# Side-chain recognition between a minibinder and a response regulator

The target was a response regulator from Paenibacillus.

Target sequence: MEAGIHREFPTMSKKINENINVALVDRDSEWCCRFAKLLETETDIHLINTSATKEEAVRASLQLDVDVVVVNATLQPSGCDGLDATKDILAKKDVPVITVASSADPEVIVEAITVGAVNFISKADM

Starting binder sequence: MDDDEERRRRRREYRENLRERFRRELEILRELIEEYVEDEEEREYYERLIRRAEDLVERMGESPFAAILVFLILGAFIKRAPLRIPRRLRRARQ

The predicted pose of the binder on its target:
Amino acid sequence: MEAGIHREFPTMSKKINENINVALVDRDSEWCCRFAKLLETETDIHLINTSATKEEAVRASLQLDVDVVVVNATLQPSGCDGLDATKDILAKKDVPVITVASSADPEVIVEAITVGAVNFISKADM
Amino acid sequence: MDDDEERRRRRREYRENLRERFRRELEILRELIEEYVEDEEEREYYERLIRRAEDLVERMGESPFAAILVFLILGAFIKRAPLRIPRRLRRARQ
């Protein structure tokens, strides 16, 4: 059993990966810390990447085995717009994207769905 | 009317609508697993994920992060399942 224990029968077969790998796209370091702490209580859900820009987010999504991307949509007039990052990720990879934001403003919700996010959660509801 | 109370009411309504969506989506996934997943070990894994998500949905009023965990579980489901699930699962479930 040199490779550790995968199965009772030593067959080269696909295994179910029970670890859920999460990438977070957010510039709010306090919220990123809270998000990371939330996931620490889950033994099979791992925060494997945190990106602060859309270029970092796209690169991480392509280079890492990411199961779900969580993107913080921001209404701030900065270069790291979470909805733009969502659009760029989905243009290159078929991966579920969840959008979170500080506000449940209907315009933000509609735009998140329009760019292809799976769902939207207001940070105020958390 | 109190502005704070109106905001609380809108939050409760949004959360309840989200719980209804999650329940519907999880029911659909359960049906798909039963119909399309032939491997018993794989089916048991997905059934455990669904049960975990169902428990989290019922606790959304007690834990502000429960909804995020449900979304993460649903997302992993979509990516990993060998099912031909409609692509709209990532946006809304019918």
């Amino acid at each position: 059993m040199e490779a550790g224990i995968h199965r009772e029968f030593p067959t080269m077969s696909k295994k179910i990966n029970e670890n859920i790998n999460v990438a977070l796209v957010d510039r709010d370091s306090e919220w990123c810390c809270r998000f990371a702490k939330l996931l620490e209580t889950e033994t099979d859900i791992h925060l494997i990447n945190t990106s602060a820009t859309k270029e970092e987010a796209v690169r991480a999504s392509l280079q890492l085995d990411v199961d779900v991307v969580v993107v913080n949509a921001t209404l701030q007039p900065s270069g790291c717009d979470g909805l733009d990052a969502t659009k760029d990720i989905l243009a290159k990879k078929d991966v579920p994207v969840i959008t979170v934001a500080s506000s449940a403003d209907p315009e933000v919700i509609v735009e998140a769905i329009t760019v292809g996010a799976v769902n939207f959660i207001s940070k105020a509801d958390m | 009317m109190d502005d704070d109370e109106e905001r609380r009411r809108r939050r409760r309504e949004y959360r309840e609508n989200l719980r209804e969506r999650f329940r519907r989506e999880l029911e659909i996934l359960r049906e798909l697993i039963e119909e399309y997943v032939e491997d018993e070990e794989e089916r048991e894994y997905y059934e455990r994920l669904i049960r975990r998500a169902e428990d989290l949905v019922e606790r959304m009023g007690e834990s502000p992060f429960a909804a995020i965990l449900v979304f993460l579980i649903l997302g992993a489901f979509i990516k990993r399942a060998p099912l031909r699930i409609p692509r709209r699962l990532r946006r809304a479930r019918q």

All structures and outcomes here were predicted rather than measured, and real binding may differ.

## The acidic patch at target D67 and the binder's periphery

In step 1, the binder edits F71->L and K79->R improved the modelled interface and became the running best. Both lay in helix 3. L71 kept the phenylalanine's contacts with target I98, N119 and I121. R79 retained salt bridges to target D65 and D67 and reached P96, although it approached the positive K93. Arginine's broad charged group may suit this patch, but neither edit was tested alone.

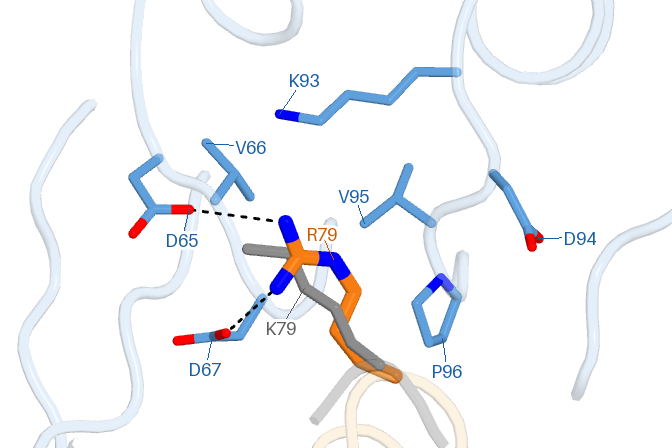
K79->R, with the old side chain gray, the new one orange, and target residues including D65, D67, K93 and P96 blue. These views use one predicted model apiece and draw its polar contacts as dashes; only those that persist from model to model count as bonds in the text.

With E41->I and R79->Y in step 2, the modelled interface deteriorated. Y79 lay against target D94, V95 and P96 but could not replace the salt bridges, a likely cause of the decline. Binder position 41, in helix 2, only grazed the target with either side chain.

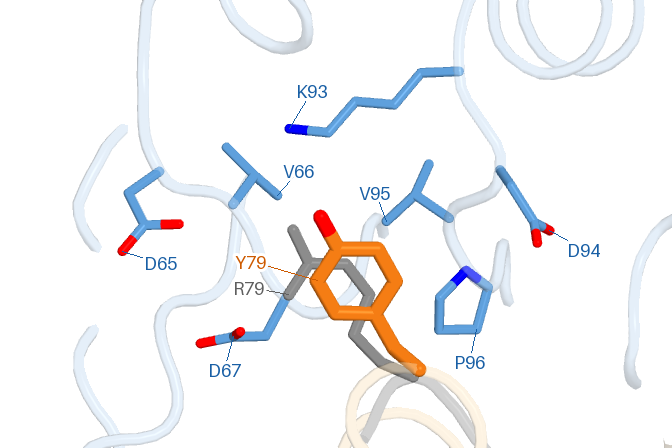
R79->Y beside target D65, D67, D94, V95 and P96.

Step 3, D39->N and R84->Y, left the modelled interface about level and was not kept. Neutralizing the binder's loop aspartate removed a salt bridge to target K15, Y84 in helix 4 brushed target T11, and the binder shifted. That bridge appeared dispensable.

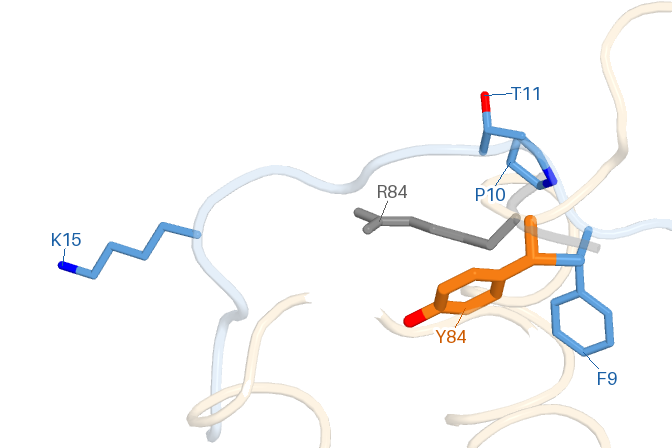
R84->Y with target F9, P10, T11 and K15.

## The surfaces around target I16 and L38

The modelled interface deteriorated sharply with Y45->E and R52->Q in step 4. In helix 2, Y45 had rested on target I16 and E18, while R52 had paired with target E42 and D44. Afterward the binder could not be placed reliably. Adding negative charge and removing positive charge opposite these acids probably spoiled the match.

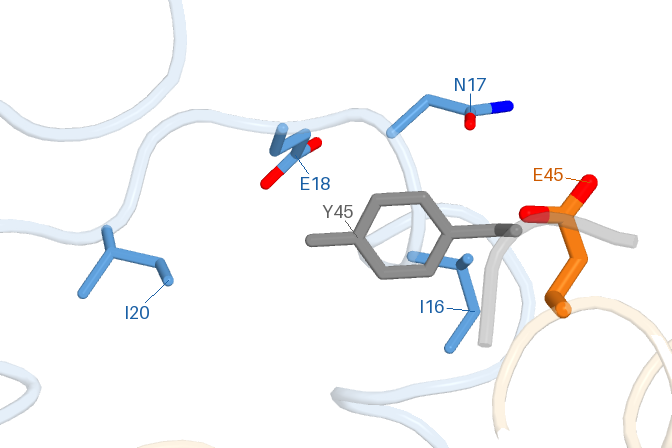
Y45->E with target I16, N17, E18 and I20.

E42->L and L69->I made little difference to the modelled interface in step 5, and the running best stood. Binder L42 still met target I16, suggesting that this contact needed no charge. In helix 3, I69 kept target E42 but lost L38.

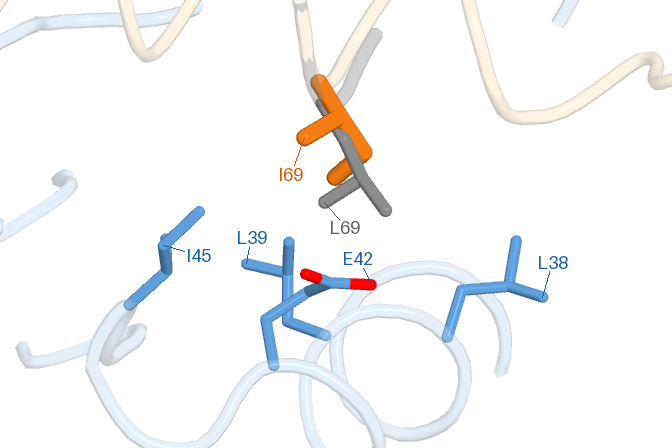
L69->I beside target L38, L39, E42 and I45.

Step 6 combined L18->I with R52->K, and the modelled interface deteriorated. K52 preserved the salt bridges to target E42 and D44, while binder position 18 lost a glancing contact with target I121. Isoleucine's branching near the backbone may have suited helix 1 poorly, but the contacts gave no clear explanation.

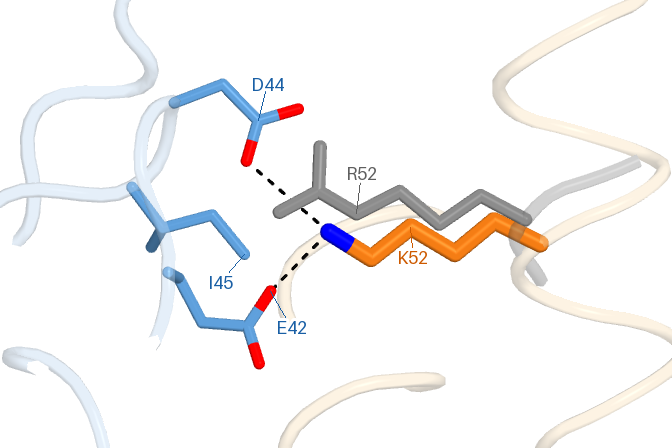
R52->K opposite target E42, D44 and I45.

When R52->K was paired with F65->E in step 7, the modelled interface improved, and both edits entered the running best. E65, in helix 3, stayed against target L38 and added a salt bridge to R34. K52 kept its acidic partners, and binder Y14 and R15 gained hydrogen bonds to the target backbone at S122 and M126. Since K52 had now accompanied both a decline and a gain, the new charge pair at E65 was the more plausible source of benefit.

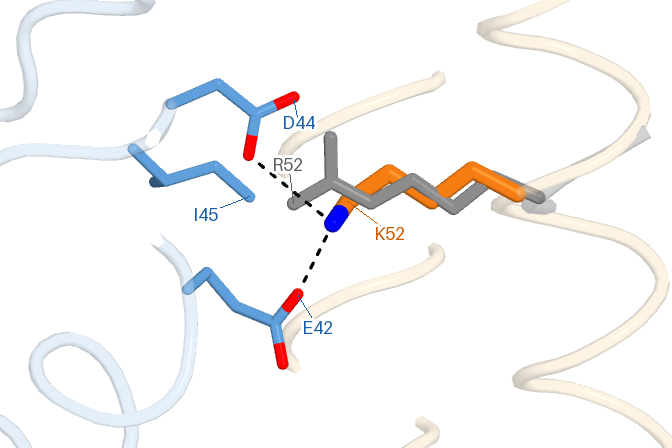
R52->K with target E42, D44 and I45.

Step 8 introduced E42->Q and P64->E, with a large deterioration of the modelled interface. The binder moved, its Q42 meeting target M12 instead of I16, and its position 64 lost target M126. Proline offers a compact nonpolar surface and a constrained backbone early in helix 3, and a flexible acid may have supplied neither.

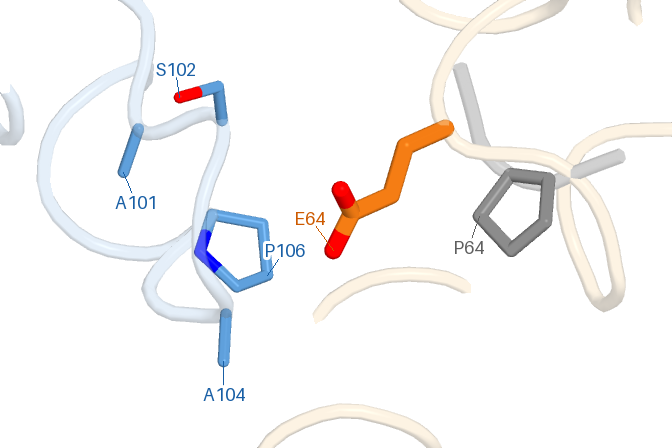
P64->E, with the old binder overlaid on the new pose, near target A101, S102, A104 and P106.

## The hydrophobic center and the rim at target D125

In step 9, R21->E and A76->E made the modelled interface deteriorate steeply. Binder position 21, in helix 1, lost its hydrogen bond to target N119. E76, in helix 3, still touched target I20 as alanine had, but brought a carboxylate close to target D67. Charge repulsion beside a nonpolar contact was a plausible penalty.

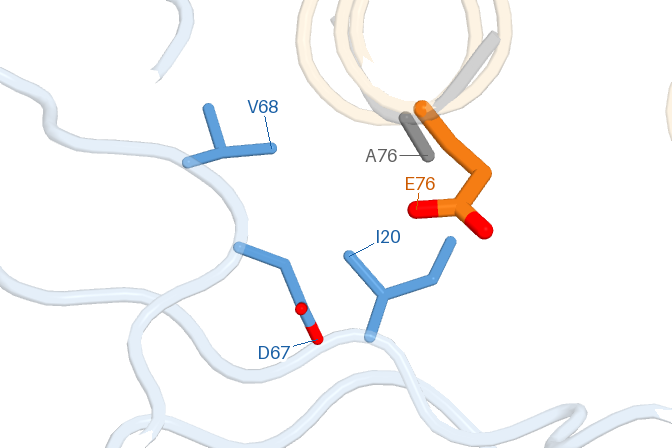
A76->E beside target I20, D67 and V68.

The modelled interface held roughly steady under R10->T and R11->N in step 10, and neither was retained. T10 gave up the arginine's salt bridge to target D125, while N11 still leaned on that residue. The hydrogen bonds from binder Y14 and R15 and the E65 salt bridge also vanished, suggesting that none was essential.

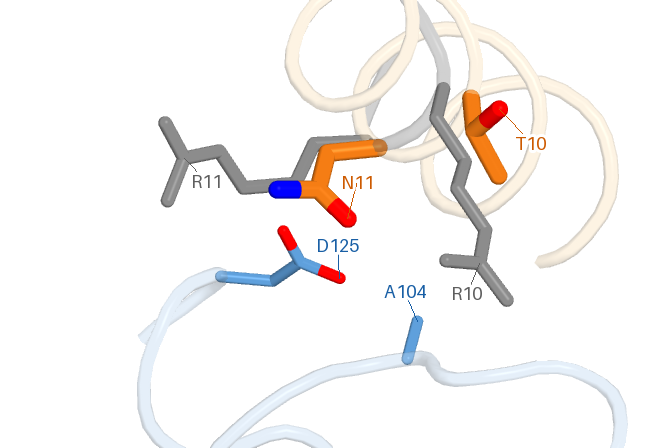
R10->T and R11->N, with the old binder overlaid on the new pose, near target A104 and D125.

Y45->L and L69->Q followed in step 11, and the modelled interface deteriorated greatly. L45 kept target I16 but lost E18. Q69 replaced leucine's packing against target L38 with hydrogen bonds to that residue's backbone and to target T41. These bonds may not have repaid the cost of taking an amide out of water, although the missing tyrosine ring could equally have mattered.

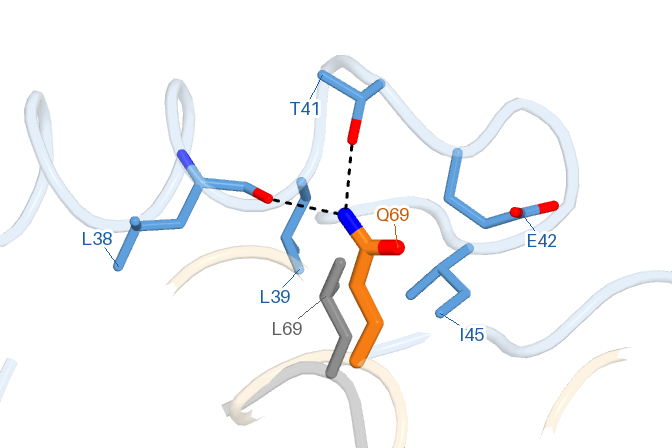
L69->Q among target L38, L39, T41, E42 and I45.

Step 12, R10->M with R21->E, left the modelled interface about as good as before and the running best in place. The salt bridge to target D125 and the hydrogen bond to target N119 were both lost. Tolerance of E21 here pointed to A76->E as the main liability in step 9.

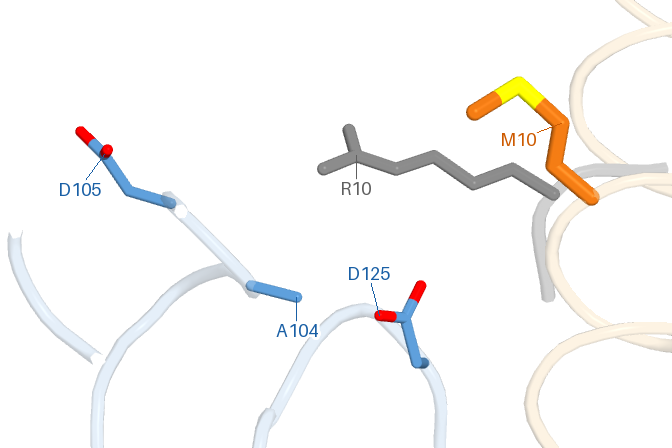
R10->M near target A104, D105 and D125.

## The target's N17 loop and N119 strand

With R80->K and R84->F in step 13, the modelled interface improved, giving a new running best. K80, in helix 3, kept the hydrogen bonds to the backbone of target N17 and N19 but dropped the salt bridge to D67. Binder position 84 made no lasting contact before or after. Elsewhere, binder R15 settled against target M126, and R79 gained a hydrogen bond to the backbone of target D94. The benefit may have been indirect, since the edited residues' own contacts did not explain it.

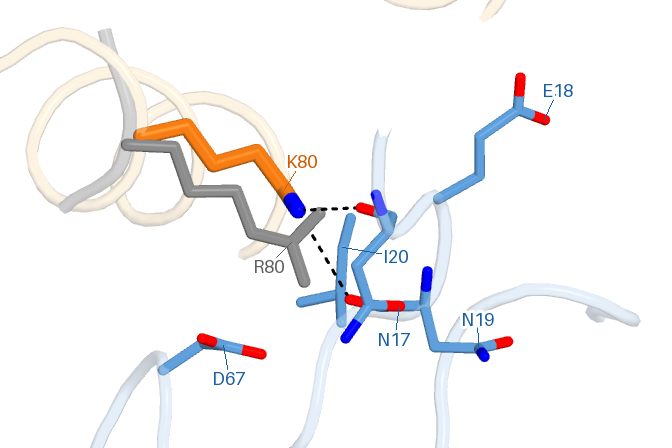
R80->K beside target N17, N19, I20 and D67.

Y46->F and L71->K produced no clear change in the modelled interface in step 14 and were set aside. F46, in helix 2, gained contact with target I16. K71 lost target I98 and I121 but stayed against N119 and hydrogen-bonded to the F120 backbone. Lysine's long hydrocarbon stem and polar tip apparently allowed a workable exchange.

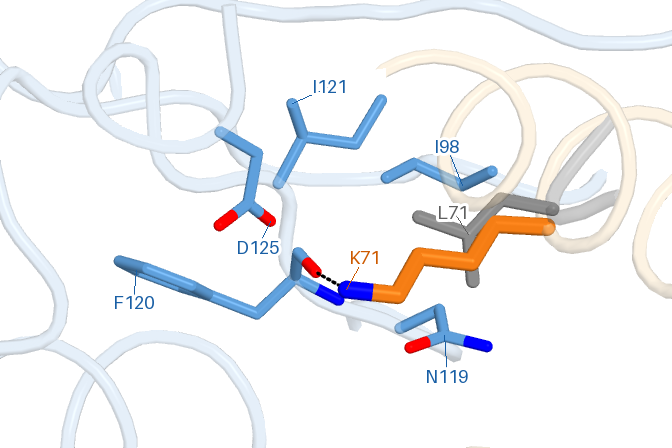
L71->K with target I98, N119, F120 and I121.

In step 15, the modelled interface deteriorated severely after E25->I and G61->E. Binder position 25 lost only a faint touch on target N119, and position 61 had no stable target contact in either form, although binder Y14 lost its hold on target S122 and M126. Direct contacts did not account for so large an effect. Replacing glycine near the turn into helix 3 may have disturbed the binder's own fold.

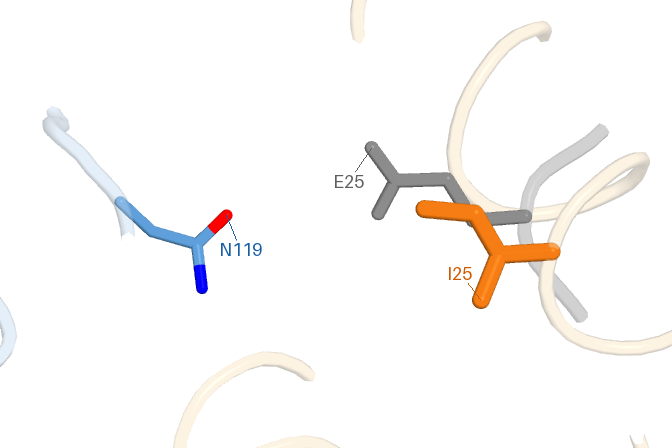
E25->I near target N119.

Step 16 joined L71->K to G75->A, leaving the modelled interface neither better nor worse, so the running best remained. K71 again bonded to the backbone of target F120. In helix 3, A75 rested on target V68, P96 and I98, where glycine had only skimmed V68 and P96. The binder shifted, and the added packing brought no net gain in this pairing.

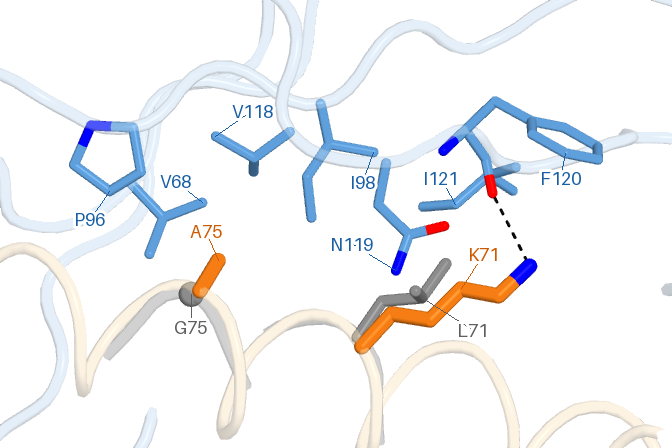
L71->K and G75->A with target V68, P96, I98, N119, F120 and I121.

## The target's C terminus and the D67 patch

R15->F and Y46->F caused the modelled interface to deteriorate in step 17. R15 had lain against target M126 and hydrogen-bonded to its backbone, whereas F15, with no side-chain donor, merely grazed target D125. Binder Y14 also lost contacts. F46 met target I16 as it had without evident harm in step 14, making the helix 1 edit the likelier cause.

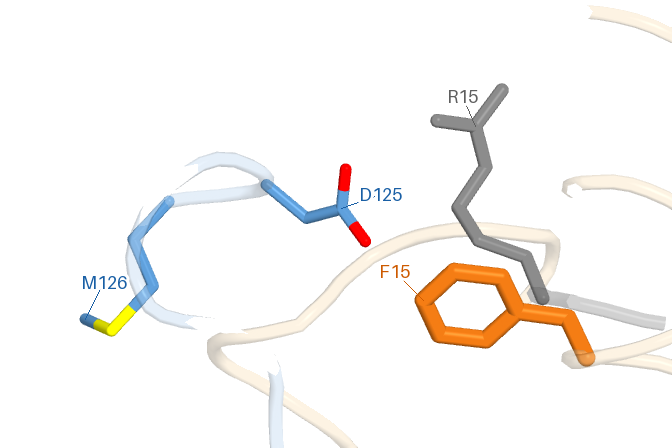
R15->F beside target D125 and M126.

Step 18 brought L69->I and R79->H, and the modelled interface deteriorated. I69 kept target L38 and E42. H79 still touched target D67 and P96 but lost the salt bridges to D65 and D67 and the backbone bonds to V66 and D94. Shorter and mostly neutral, histidine probably shared tyrosine's inability to complement this acidic patch.

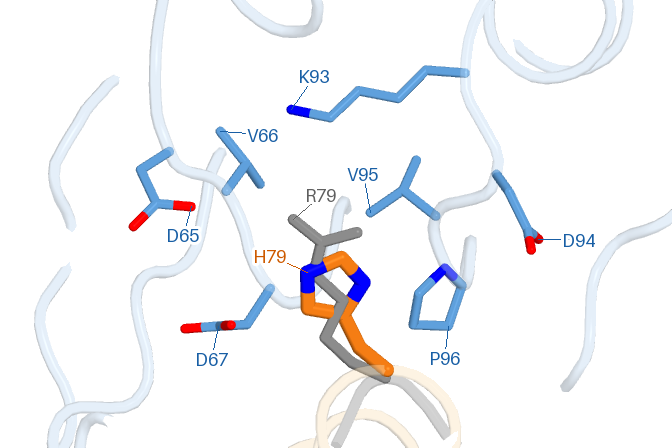
R79->H among target D65, V66, D67, D94 and P96.

With R48->Y and P64->H in step 19, the modelled interface deteriorated sharply. In helix 2, Y48 forfeited the salt bridge to target E18 and scarcely reached D44. H64 kept target M126 and added packing and a backbone hydrogen bond at D125, while binder Y14 lost target S122. Both replacements of P64 had accompanied large declines, suggesting a role for its shape, but the lost charge pair could also have been responsible.

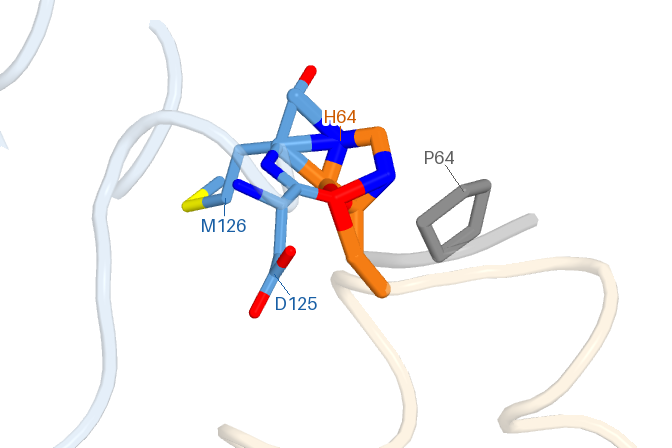
P64->H beside target D125 and M126.

## The whole interface

The best design overall was the one from step 13, carrying R52->K, F65->E, F71->L, K79->R, R80->K and R84->F. Its modelled interface was greatly improved over the start and was predicted with confidence.

Final binder sequence: MDDDEERRRRRREYRENLRERFRRELEILRELIEEYVEDEEEREYYERLIRKAEDLVERMGESPEAAILVLLILGAFIRKAPLFIPRRLRRARQ

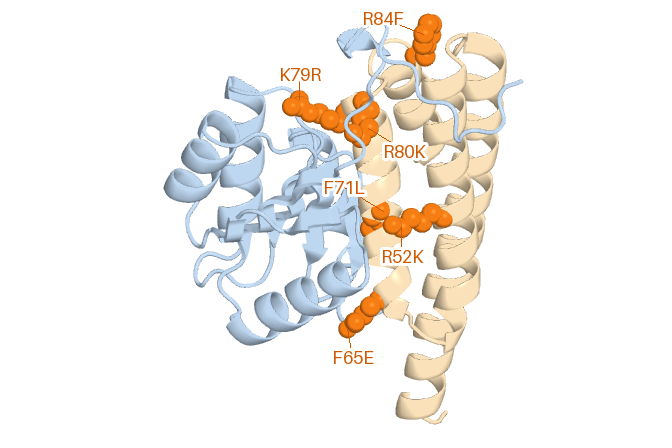
The final complex, with the target pale blue, the binder pale orange, and side chains that differ from the start as orange spheres.

The predictions favored a largely nonpolar face on binder helix 3. I68 covered target W31, F35, L38 and M126, L69 met target L38, and L72 lay on target V22, L39 and V68. L71 and I78 extended this face toward target I98 and P96, while the compact P64 and A76 met target M126 and I20, respectively. I68, L72 and I78 were never edited, so their importance rested on contacts alone. Position 69 tolerated isoleucine in one pairing, and position 71 accepted lysine.

Around that face, the predictions favored complementary charges: binder arginine at 79 for target D65 and D67, lysine or arginine at 52 for target E42 and D44, arginine at 48 for target E18, and glutamate at 65 for target R34. Binder Y45 and K80 held the target loop from I16 to N19, and binder Y14 and R15 held the target's C terminus. Binder positions 10, 11, 21 and 39 were more forgiving.

Although paired edits left individual causes uncertain, the predictions disfavored an acid at binder position 76, neutral rings in place of the arginines at 15, 48 and 79, a polar amide at 69, and replacement of Y45, P64 or possibly G61. They favored keeping nonpolar packing and well-placed charges over trading them for extra hydrogen bonds.